# Side-chain replacements in a minibinder for uS5 alanine N-acetyltransferase

The starting design was a 72-residue minibinder that laid two helices against the [ribosomal protein uS5]-alanine N-acetyltransferase of Pseudomonadota, largely over surface loops. All structures and binding effects described here were computed, and none was measured.

Target sequence: MSEPVRMRTPRLLIRLLDSEEAELLLRYRLDNRDHLRPWEPLRNTTHYTLEGCRQTIEAGLEASRSDRGFPFVMLTPDASEVVGTFTFANVVRGVFQACHLGYGIGRRHEGQGLMFEALDAAVRYAFGPLDFHRVMANYMPRNDRSGRLLERLGFEKEGYAKRYLKIDGLWEDHVLTAKIRSQG

Starting design: MSLERLWEIFMRIVDAKMALDDILRNYVGDITKEERKEINKALNALRRLELRVSAKIEEEERRERRRRGGGQ

At one end of the interface, binder Trp7, Phe10, Val14 and Ile57 covered a hydrophobic target loop bearing Val92, Val95 and Phe96. In the middle, binder Asp21, Asn40 and Leu43 gathered around target Arg68. At the other end, binder Asn26 and Asp30 hydrogen-bonded to target Arg43 and Asn44, respectively.

## 1. G29A

Binder Gly29, in the first helix, only grazed target Thr46 and Gln55. Its replacement by alanine was predicted to strengthen binding, and the mutant became the current lead. Ala29 rested against Thr46 and made a backbone hydrogen bond to it, while binder Asp30 gained a hydrogen bond to the same threonine. The methyl group may have filled a small gap.

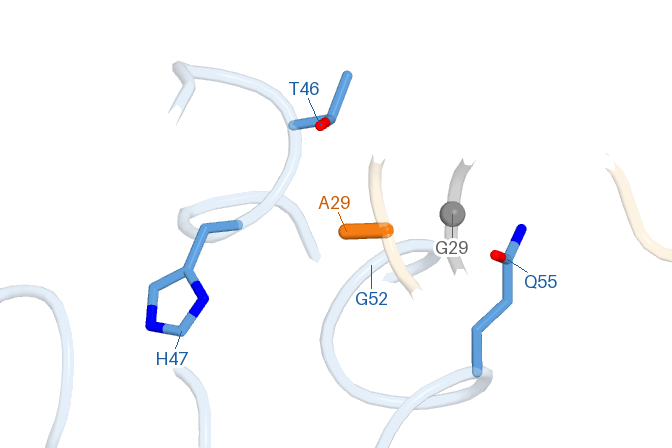
G29A near target Thr46, His47, Gly52 and Gln55, with the old residue in gray, the new in orange and the target's in blue. Throughout, dashed lines are the polar contacts of just the one model drawn; the text goes by what most predictions agree on, which may be fewer bonds.

## 2. D30P

Proline replaced binder Asp30, which hydrogen-bonded to target Asn44 and Thr46. The mutant was a far poorer predicted binder than the current lead and could not be placed reliably on the target. Proline lacks both a carboxylate and a backbone NH, so lost hydrogen bonds or a distorted helix were plausible causes.

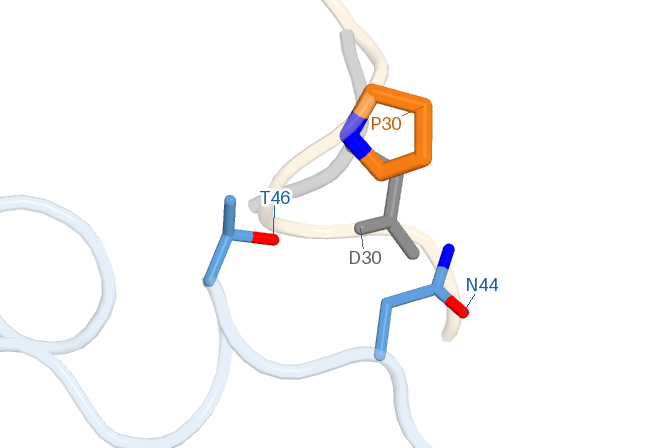
D30P, overlaid on the earlier pose, near target Asn44 and Thr46.

## 3. V28K, N44D and E58Y

Binder Val28 lay against target Gln55 and Thr56, binder Asn44 brushed target Ser66 and Arg68, and binder Glu58 leaned on target Val95. Replacing all three was expected to hurt. No dependable binding arrangement emerged. Lysine may have suited the valine's packing site poorly, but the individual effects could not be separated.

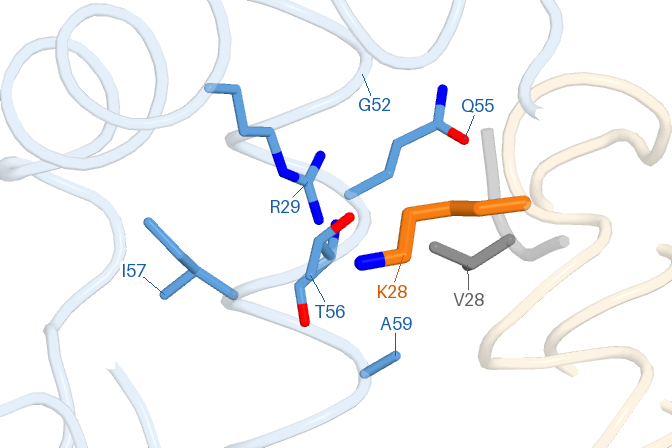
V28K, overlaid on the earlier pose, near target Gln55 and Thr56.

## 4. N40S, L43R and E50D

Binder Asn40 and Leu43 both engaged target Arg68, while binder Glu50 touched target Val92. This mutant underperformed badly in silico, and its placement was uncertain. An arginine at position 43 could have repelled Arg68, although either shortened side chain might also have contributed.

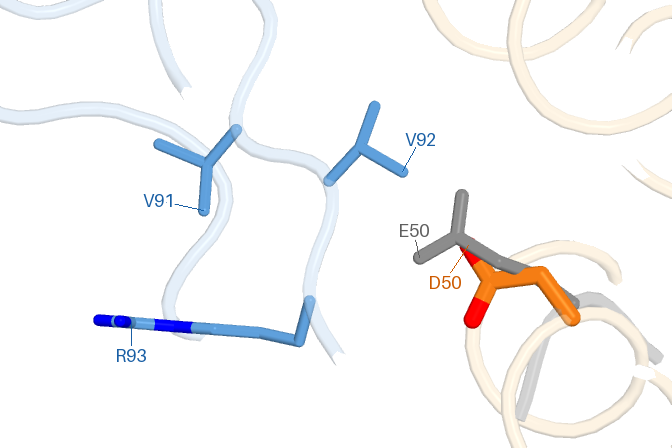
E50D, overlaid on the earlier pose, near target Val91, Val92 and Arg93.

## 5. L43Y

Tyrosine took the place of binder Leu43 against target Arg68. Predicted binding hardly changed, so the current lead stayed. Tyr43 preserved that packing, suggesting room for a larger uncharged residue. Elsewhere, new contacts with target Arg68, Arg93 and Gly94 may have offset losses at Arg43, Gln55 and Ala89.

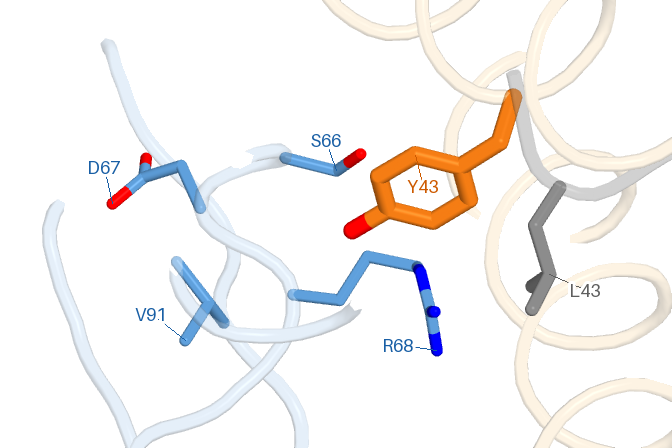
L43Y beside target Ser66, Asp67, Arg68 and Val91.

## 6. A19P, D21E and A29G

In the binder, Ala19 had no stable partner, Asp21 formed a salt bridge with target Arg68, and Ala29 met target Thr46. The mutant performed about as well as the current lead in silico and was not kept. Glu21 retained the bridge, Pro19 stayed unengaged, and Gly29 loosened the hold on Thr46. New contacts with target Ala59 and Ser66 perhaps compensated.

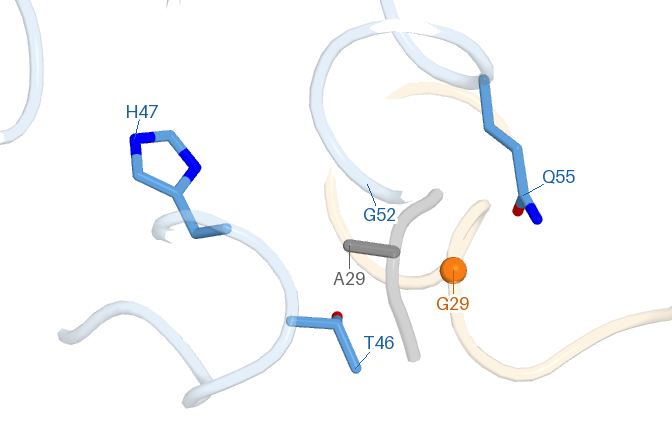
A29G near target Thr46 and Gln55.

## 7. R25M, A29Q and R47E

Binder Arg25 contacted target Ala89 and Asn90, binder Ala29 sat against target Thr46, and binder Arg47 paired with target Asp67. Together, the replacements were predicted to weaken binding. The new contacts were uncertain, but Gln29 may have been too bulky, or Glu47 may have repelled Asp67.

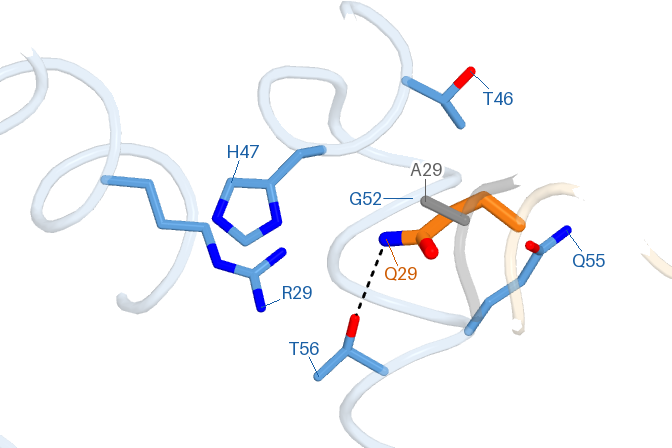
A29Q near target Thr46, His47 and Gln55.

## 8. F10I

Binder Phe10, nestled among target Val92, Val95 and Phe96, became isoleucine. The result was a poorer predicted binder with no well-defined position. The smaller, branched side chain probably could not span this patch as the ring had.

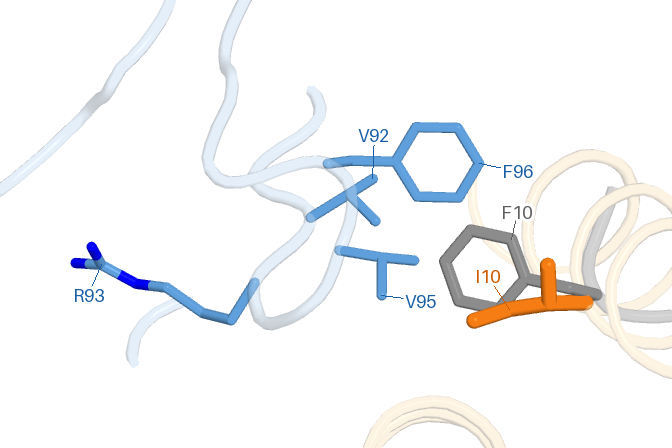
F10I beside target Val92, Val95 and Phe96.

## 9. D21H, A29G and D30E

Binder Asp21 bridged to target Arg68, while binder Ala29 and Asp30 held the region around target Asn44 and Thr46. Changing all three was predicted to impair binding severely. No trustworthy complex resulted. Losing the charge at position 21 was a plausible cause, though it was not isolated here.

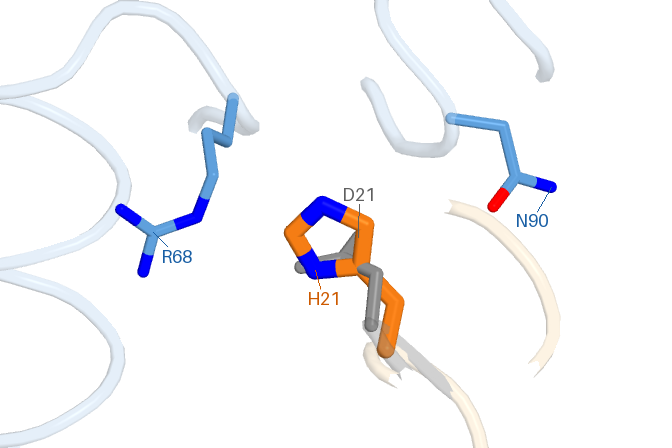
D21H, overlaid on the earlier pose, near target Arg68 and Asn90.

## 10. E58D

Binder Glu58, which lay along target Val95, was shortened to aspartate. This replacement was expected to hurt. Asp58 scarcely reached the valine, suggesting that glutamate's extra methylene had supplied useful packing.

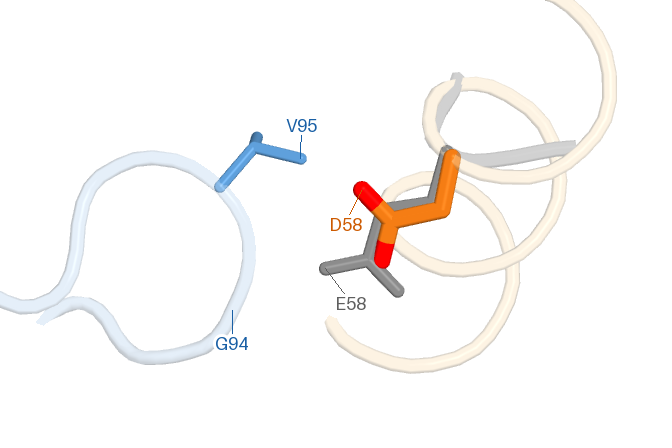
E58D beside target Gly94 and Val95.

## 11. R47Q

Glutamine replaced binder Arg47, which made a salt bridge with target Asp67 and hydrogen-bonded to its backbone. The mutant was a far better predicted binder and became the current lead. Gln47 hydrogen-bonded to the backbone of target Ser66, and both bonded to and lay against target Arg68. Binder Asn44 also gained a hydrogen bond to Arg68. Exchanging a positive charge for a neutral amide beside that arginine apparently outweighed the lost bridge.

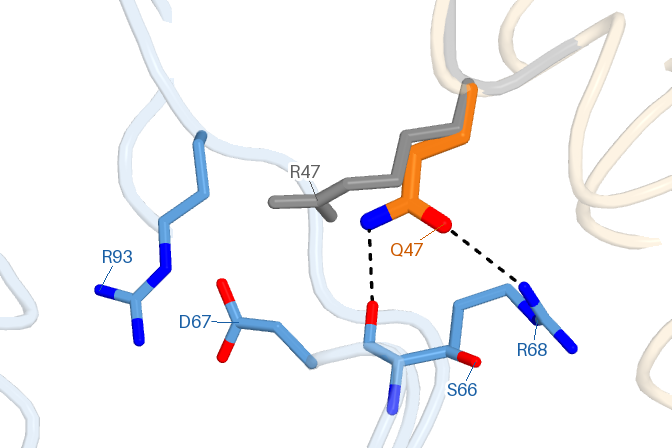
R47Q near target Ser66, Asp67, Arg68 and Arg93.

## 12. D21N

Binder Asp21, the salt-bridge partner of target Arg68, became asparagine. Binding was predicted to weaken sharply. Asn21 only skimmed target Arg68 and Asn90. Since the two side chains are similar in size, charge was probably decisive, consistent with the earlier mutants containing Glu21 and His21.

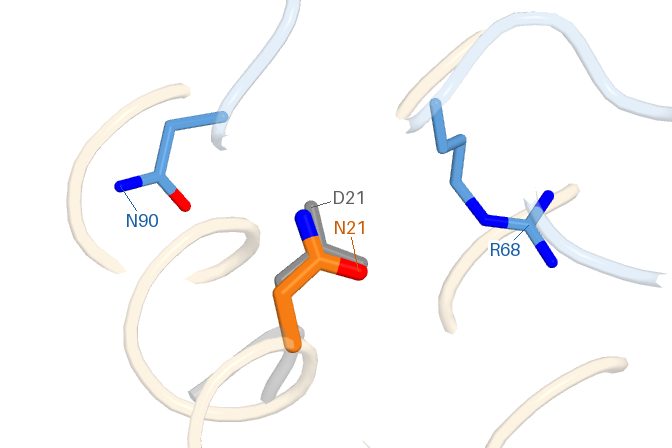
D21N beside target Arg68 and Asn90.

## 13. D22Y

Binder Asp22 had no lasting target contact. With tyrosine there, predicted binding was essentially unchanged, and the current lead remained. Tyr22 grazed target Pro41, and binder Ala29 picked up target Gly52. Position 22 seemed too peripheral to matter much.

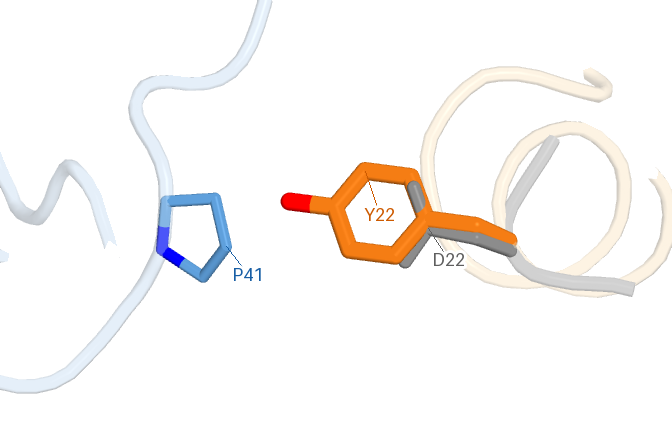
D22Y near target Pro41.

## 14. N44D

Aspartate replaced binder Asn44, now hydrogen-bonded to target Arg68. The mutant roughly matched the current lead in silico and was set aside. Asp44 formed a salt bridge with Arg68, which perhaps added little because that arginine already had an acidic partner.

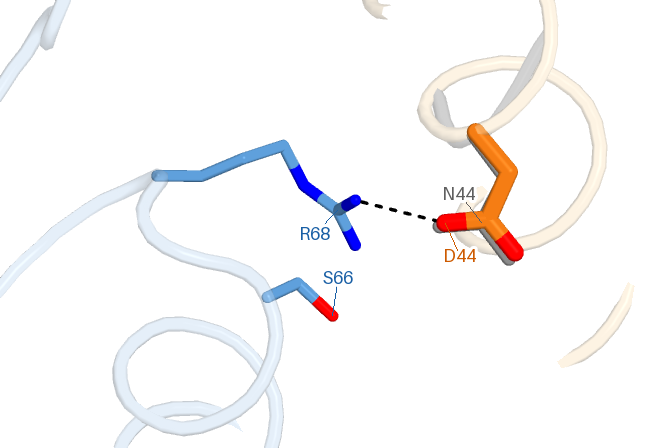
N44D beside target Ser66 and Arg68.

## 15. M11W, E35Q and N44D

Binder Met11 and Glu35 lacked consistent target contacts, whereas binder Asn44 bonded to target Arg68. This combination outperformed the current lead in silico, and all three replacements were carried forward. Trp11 reached target Phe96, Asp44 bridged to Arg68, and Gln35 remained unengaged, while binder Glu50 lost contact with target Val92. Because N44D alone had changed little, the aromatic packing was a plausible explanation, but M11W was never tested separately.

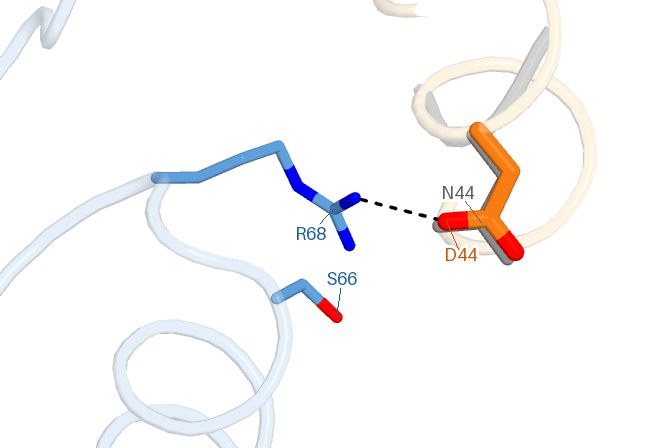
N44D in the triple mutant, beside target Ser66 and Arg68.

## 16. W11M, K17R and R36E

Binder Trp11 covered target Phe96, binder Lys17 hydrogen-bonded to the backbone of target Val91, and binder Arg36 paired with target Glu58. These replacements were expected to hurt greatly. Arg17 kept the backbone bond, but Met11 lost Phe96, and Glu36 merely brushed target Ala59. The lost packing and the charge reversal near target Glu58 may both have contributed.

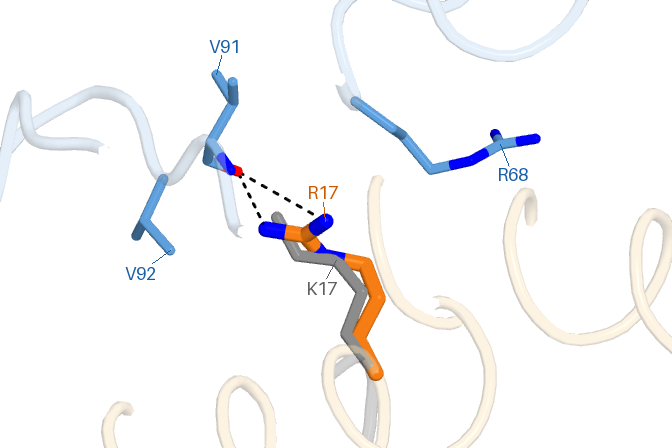
K17R near target Arg68, Val91 and Val92.

## The final design and what the target favored

The best design was mutant 15, carrying M11W, G29A, E35Q, N44D and R47Q. It was a far better predicted binder than the starting design, with a confidently modelled interface.

Final design: MSLERLWEIFWRIVDAKMALDDILRNYVADITKEQRKEINKALDALQRLELRVSAKIEEEERRERRRRGGGQ

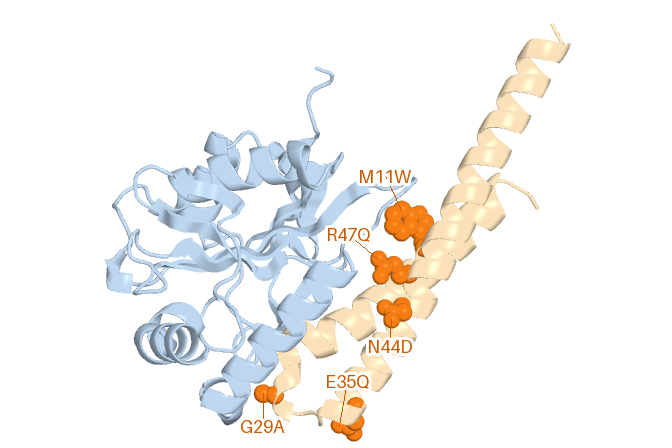
The final complex, with the target in pale blue, the binder in pale orange and side chains that differ from the start as orange spheres.

Around target Arg68, the predictions favored an acid at binder position 21, glutamine over arginine at 47, and uncharged bulk at 43, with either asparagine or aspartate at 44. Over the hydrophobic target loop, they favored phenylalanine at binder position 10, glutamate's reach at 58 and possibly tryptophan at 11. Near target Thr46, they favored binder Ala29 and the hydrogen-bonding Asp30.

The clearest things to avoid were neutralizing binder Asp21, placing proline at 30, and shrinking the side chains at 10 or 58. Combined replacements argued more tentatively against adding positive charge beside target Arg68 or reversing the charge of binder Arg36.